# Design review: a nanobody against acylphosphatase

The target is acylphosphatase from Desulfovibrionaceae.

Target sequence: MTKSFHCVVTGKVKGGNFQSWVMDTATNMGLTGWVRYLSDDKAEILLQGEMAQAMRFKRKMRDEAPLPEVQDIEHEIIEHDKSYDGFEMRG

Starting nanobody, numbered sequentially: QLQLVESGGGLVQAGGSMRLSCAASGTIDYYTMGWHRQAPGKQRELVAKIVLSFRDYDDSVKGRFTISRDNTKNTVYLQMNSLKVEDTAVYYCAAENIFDEDDFYWGQGTQVTVSS

A model of the two together, with the target as the first chain:
Amino acid sequence: MTKSFHCVVTGKVKGGNFQSWVMDTATNMGLTGWVRYLSDDKAEILLQGEMAQAMRFKRKMRDEAPLPEVQDIEHEIIEHDKSYDGFEMRG
Amino acid sequence: QLQLVESGGGLVQAGGSMRLSCAASGTIDYYTMGWHRQAPGKQRELVAKIVLSFRDYDDSVKGRFTISRDNTKNTVYLQMNSLKVEDTAVYYCAAENIFDEDDFYWGQGTQVTVSS
């Protein structure tokens, strides 16, 4: 069983470099997983690695993400057998 | 393999309410569950989705429809209130594995007809 940090970001996530920023930031912090658009104003991010790093990623995203405004970030830690070797943008 | 069976559709007058159910053949804990609909001559469109504790809705149904689930019963619900004639469609349950986007399933659909 692998722990995954699942989060949903509410904000103006489309039209900029948001997904690229997420991939680069997560990779630099030793986190794997993926990011995708959930809707026009929401993105879904799944992170694997050290959960302390995933929490730091959440704080960094709130403070530094290339969005006009981060309105909300919700997270949940879940367990499953799937492990990711890298980080992927899923559109 | 995950099998999805919708139920609860039928005929209802405008302004009325209806609750759809989607029973899954296995655990839905790690699936994004959704309701889609397809009206005659239109493309299938997302109505509502639920993933873990998070819920999202198409603008056309916000405030009128509520998605929910009971993981102990492997069942997803769509409560539809203040129904309009334009809500008439076949409603499909969908499941997408959070960890494997290729692990995606559709139900057979249930007809909802809203009469004026």

All structures and binding outcomes here are computed rather than measured.

## Round 1: L52F and F104Y

Compared with the starting parent sequence, the L52F/F104Y variant is predicted to bind worse. In CDR2, L52 rests against target H6, E76 and I78, while F104 in CDR3 makes no lasting contact. The variant cannot be placed reliably, so crowding by the larger ring at 52 is only a possibility. Neither edit is kept.

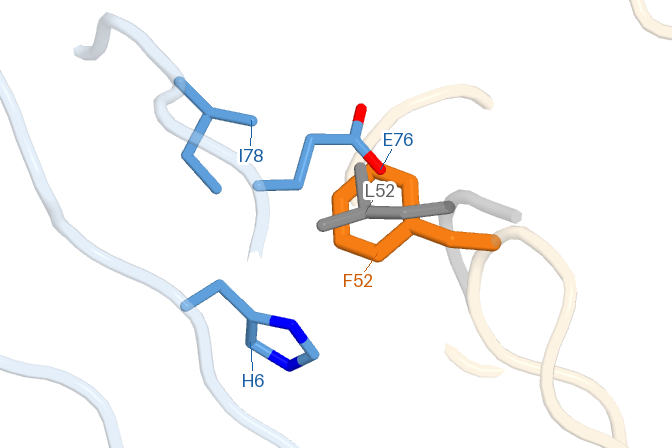
L52F beside target H6, E76 and I78, with the old side chain gray, the new one orange and target residues blue. Dashes in these pictures mark polar contacts in a single prediction; a bond that most other predictions lack is treated as absent in the text.

## Round 2: T32F and I98L

Modelled binding after T32F and I98L moves sharply downward. T32 in CDR1 only grazes target R36 and E44, and I98 in CDR3 brushes target H6, W34, L46, Y84 and R90. Such light contacts do not explain the drop, and the variant's pose is uncertain. The parent sequence stands.

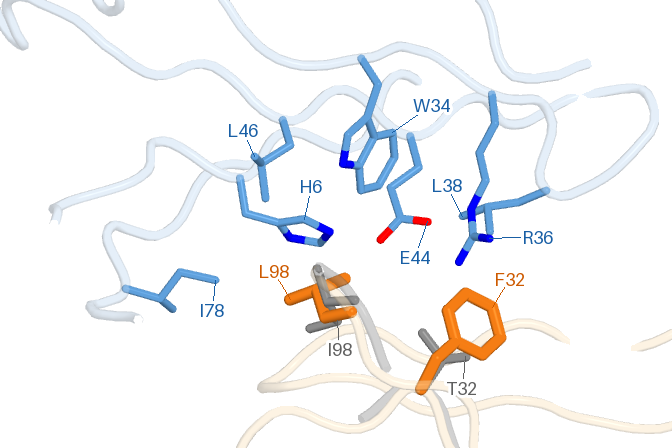
T32F and I98L with target H6, W34, R36, E44 and L46.

## Round 3: I98G and F99W

The predicted verdict on I98G with F99W is much weaker binding. F99 in CDR3 nestles among target S4, L46, I78, H80, K82 and Y84, and its backbone hydrogen-bonds to Y84. Tryptophan may overfill this site, and glycine may loosen the loop, though no dependable pose confirms either. Both are dropped.

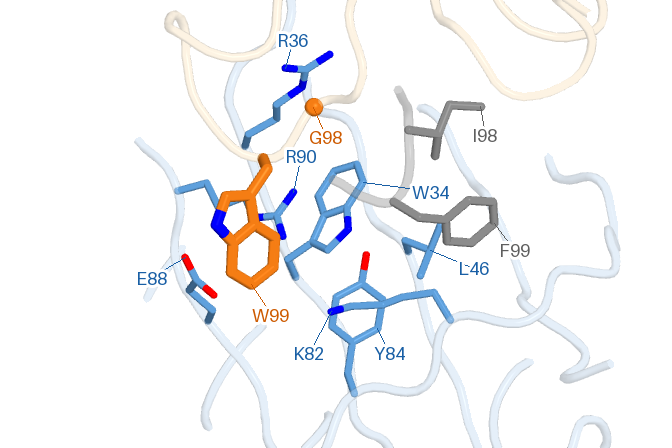
I98G and F99W laid onto the parent's pose, near target W34, L46, K82 and Y84.

## Round 4: F54D and E96G

Against the parent sequence, the model judges F54D/E96G far worse. F54 in CDR2 covers target V8, L38 and K42, and E96 in CDR3 forms a salt bridge with target R36. The new contacts are unresolved, but aspartate suits a greasy patch poorly and glycine cannot pair charges. Neither carries forward.

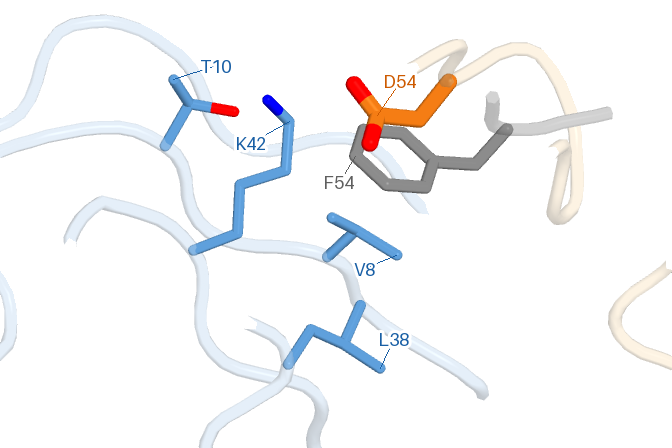
F54D with target V8, T10, L38 and K42.

## Round 5: L52E and D100S

Per the model, binding falls steeply after L52E and D100S. Glutamate would put a negative charge where leucine lies against target E76, so repulsion is plausible, although the variant has no trustworthy placement. D100 in CDR3 has no stable contact to lose. The parent sequence is unchanged.

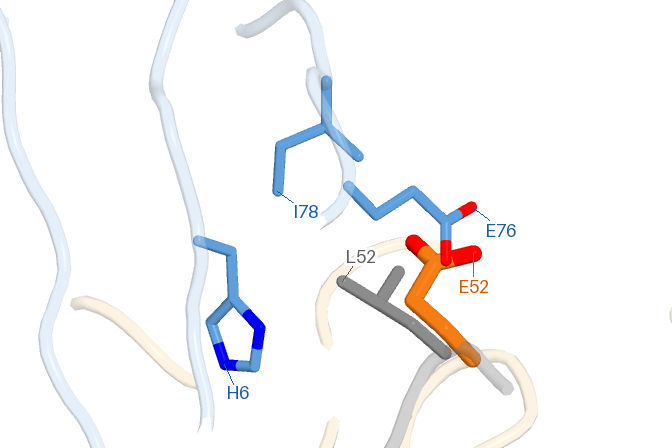
L52E superimposed on the parent's pose, with target H6, E76 and I78.

## Round 6: L52F and R55K

For L52F with R55K, the computed verdict is weaker binding. R55 in CDR2 does not consistently touch the target, and lysine preserves its charge. Suspicion falls on L52F, shared with round 1, but it is not tested alone and the pose is again unsettled. Both are discarded.

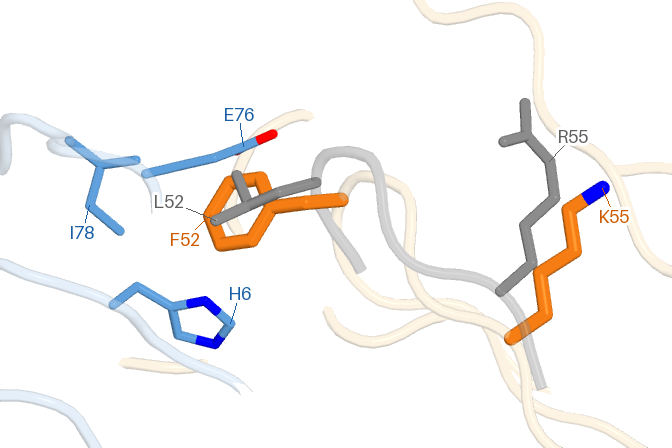
L52F and R55K with target H6, E76 and I78.

## Round 7: T32Q and F54G

The T32Q/F54G variant is predicted to bind far worse than the parent sequence. Glycine removes the ring lying on target V8, L38 and K42, so lost nonpolar packing may contribute, as in round 4. Without a reliable pose, glutamine's role is unknown. Neither edit stays.

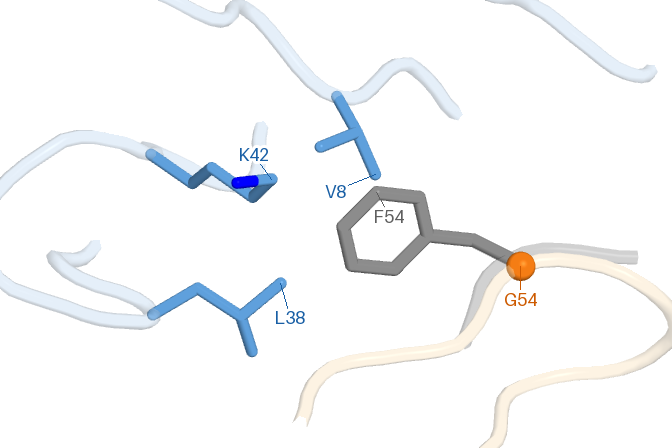
F54G overlaid on the parent's pose, with target V8, L38 and K42.

## Round 8: L52K and S53T

Expected binding drops a long way after L52K and S53T. S53 in CDR2 hydrogen-bonds to target E76. In principle threonine could keep that bond and lysine could pair with the same acid, but the model finds no convincing arrangement. Losing leucine's packing may matter more. The parent sequence remains.

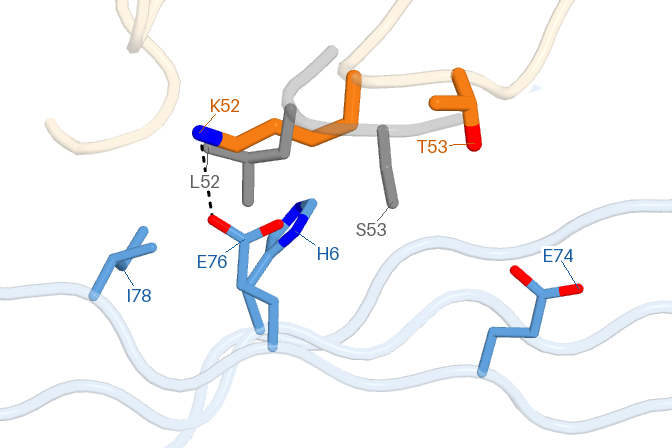
L52K and S53T with target H6, E74, E76 and I78.

## Round 9: L52F and F54Y

The model's verdict on L52F with F54Y is worsened binding. Tyrosine keeps a ring for target V8 and L38 while adding a hydroxyl. The loss is milder than in the rounds that remove this ring, though different partner edits and an uncertain pose limit that comparison. Both are set aside.

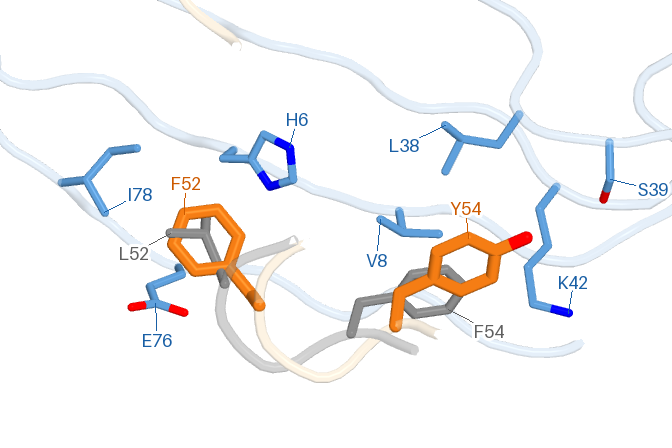
L52F and F54Y with target H6, V8, L38, K42, E76 and I78.

## Round 10: Y30N and K49I

Set against the parent sequence, Y30N/K49I is computed to bind far worse. Y30 in CDR1 leans on target I78, while K49 in CDR2 touches target L38 and hydrogen-bonds to its backbone. Asparagine offers less surface and isoleucine's side chain cannot donate that bond. Either could matter, but the new geometry is unclear. Neither is retained.

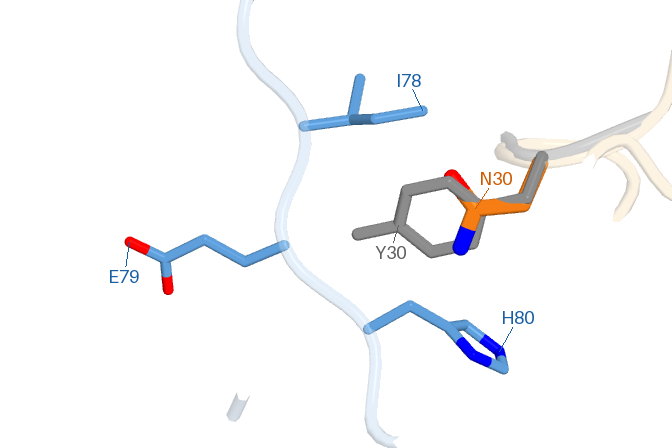
Y30N with target I78, E79 and H80.

## Round 11: Y30G and E101Q

Predicted binding moves far downward after Y30G and E101Q. E101 in CDR3 lies against target R90 and near the like-charged target E88, so glutamine could ease repulsion while sacrificing attraction. Glycine removes the ring that meets target I78. No firm pose separates these effects, and the pair is dropped.

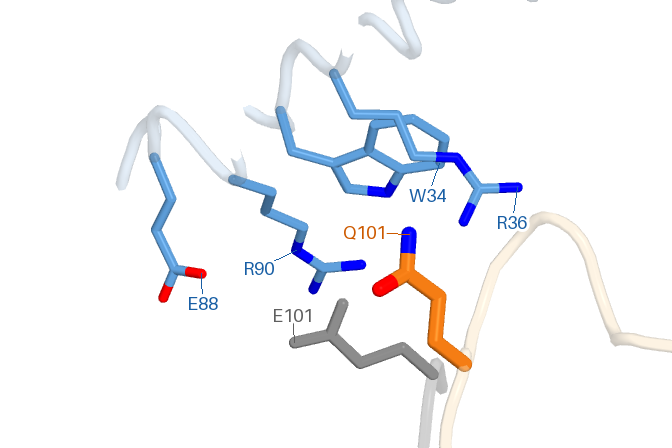
E101Q with target W34, R36, E88 and R90.

## Round 12: F99N and D100W

The computed verdict on F99N with D100W is much poorer binding. Small, polar asparagine probably cannot fill the site around target L46 and I78, and where the tryptophan would sit is uncertain. With round 3, this suggests phenylalanine fits position 99 well. The parent sequence holds.

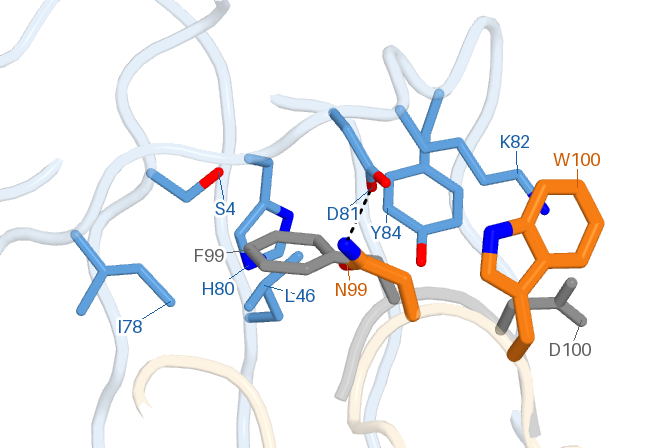
F99N and D100W with target S4, L46, I78, H80, K82 and Y84.

## Round 13: T32W and F104Y

Compared with the parent sequence, T32W/F104Y is predicted to bind better. Where threonine only skims the surface, W32 packs against target L38 and E44 and hydrogen-bonds to E44. Y104, like F104, has no persistent contact.

W32 is therefore the likelier contributor, though it is not isolated. Its indole combines a broad face with an NH donor, which the phenylalanine of round 2 lacks. Both edits enter the parent sequence.

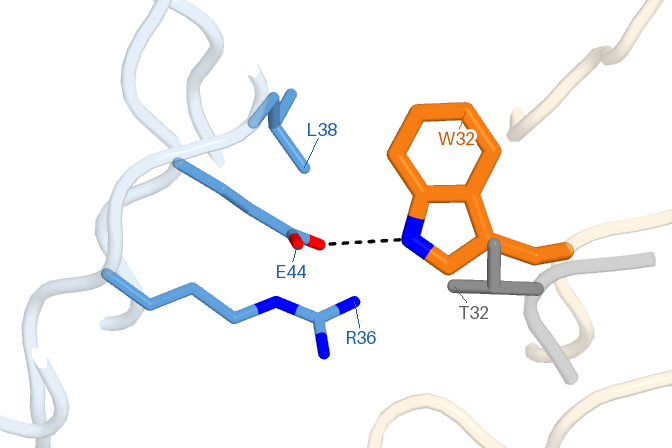
T32W with target R36, L38 and E44.

## Round 14: W32S and V51L

Modelled binding after W32S and V51L moves downward from the new parent sequence. S32 loses the packing and hydrogen bond of W32. In CDR2, L51 keeps valine's contact with target H6 and also reaches target E44, apparently without making up for the missing indole. Neither edit is adopted.

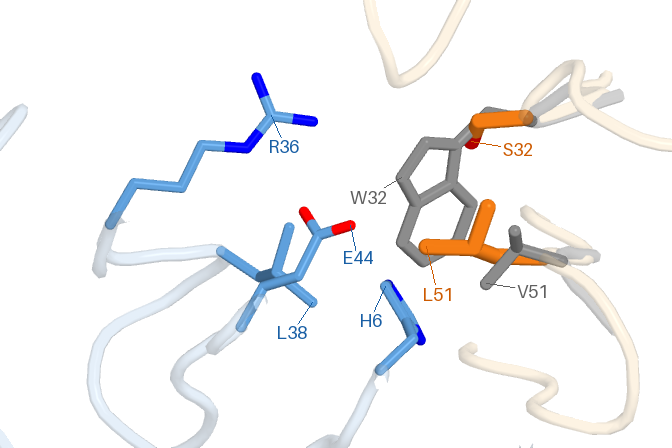
W32S and V51L with target H6, R36, L38 and E44.

## Round 15: L52Q and I98M

The predicted verdict on L52Q with I98M is weaker binding. Q52 still meets target E76 and I78 but loses target H6. M98 keeps the packing that I98 now has against that histidine and adds target I78. Reduced nonpolar cover at 52 may outweigh this gain. Both are left behind.

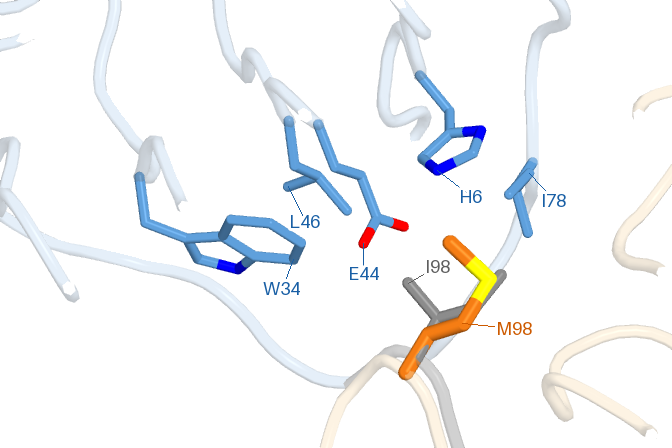
I98M with target H6, W34, E44, L46 and I78.

## Round 16: L52F and S53A

The model judges L52F/S53A far better than the parent sequence. F52 meets the same target residues as leucine: H6, E76 and I78. In this parent, S53 only brushes target E74 and E76, so alanine, which grazes E74, costs no hydrogen bond to the target. Elsewhere, binder W32 gains contact with target V8.

L52F accompanies losses in rounds 1, 6 and 9, so its value seems to depend on context, perhaps on W32 or the smaller neighbor at 53. The contacts do not fully explain so large a gain. Both edits are kept.

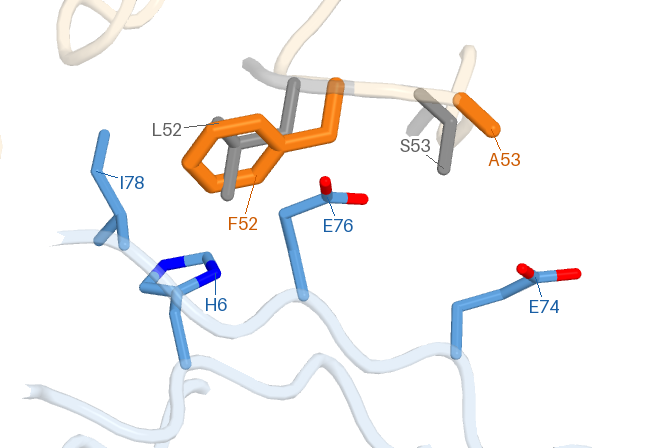
L52F and S53A with target H6, E74, E76 and I78.

## The design with T32W, L52F, S53A and F104Y

The best design overall comes from round 16. It has a confidently modelled interface and is predicted to bind far better than the start.

Final sequence: QLQLVESGGGLVQAGGSMRLSCAASGTIDYYWMGWHRQAPGKQRELVAKIVFAFRDYDDSVKGRFTISRDNTKNTVYLQMNSLKVEDTAVYYCAAENIFDEDDYYWGQGTQVTVSS

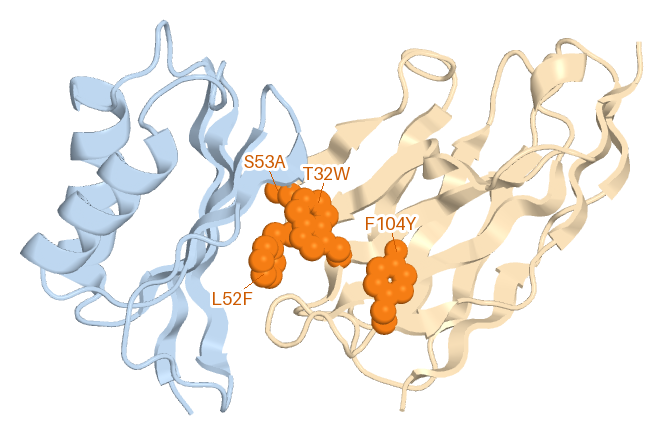
The final complex, with the target pale blue, the binder pale orange and the T32W, L52F, S53A and F104Y side chains as orange spheres.

## What this target wants from a binder

The predictions favor aromatic side chains across the target's strands. Binder W32 covers target V8 and L38 and hydrogen-bonds to E44. Binder F52 covers target H6, E76 and I78, and is favored in the design that also has W32 and A53. Binder F54 lies on target V8 and K42, while binder F99 fills the site around target L46, I78 and H80. In support, the binder's aliphatic V51 and I98 meet target H6, and its Y30 meets target H80.

The modelled interface also pairs binder acids with target bases: D56 with K42, E96 with R36, and E101 with R36 and R90. Binder Y104 has no evident role.

The predictions disfavor variants that strip the rings from binder positions 30, 32, 54 or 99, enlarge F99, remove the acids at 96 or 101, or put polar or charged side chains at 52. Every round pairs two edits, so each of these preferences is an inference, and an edit that fares poorly in one combination may merit another try in a different one.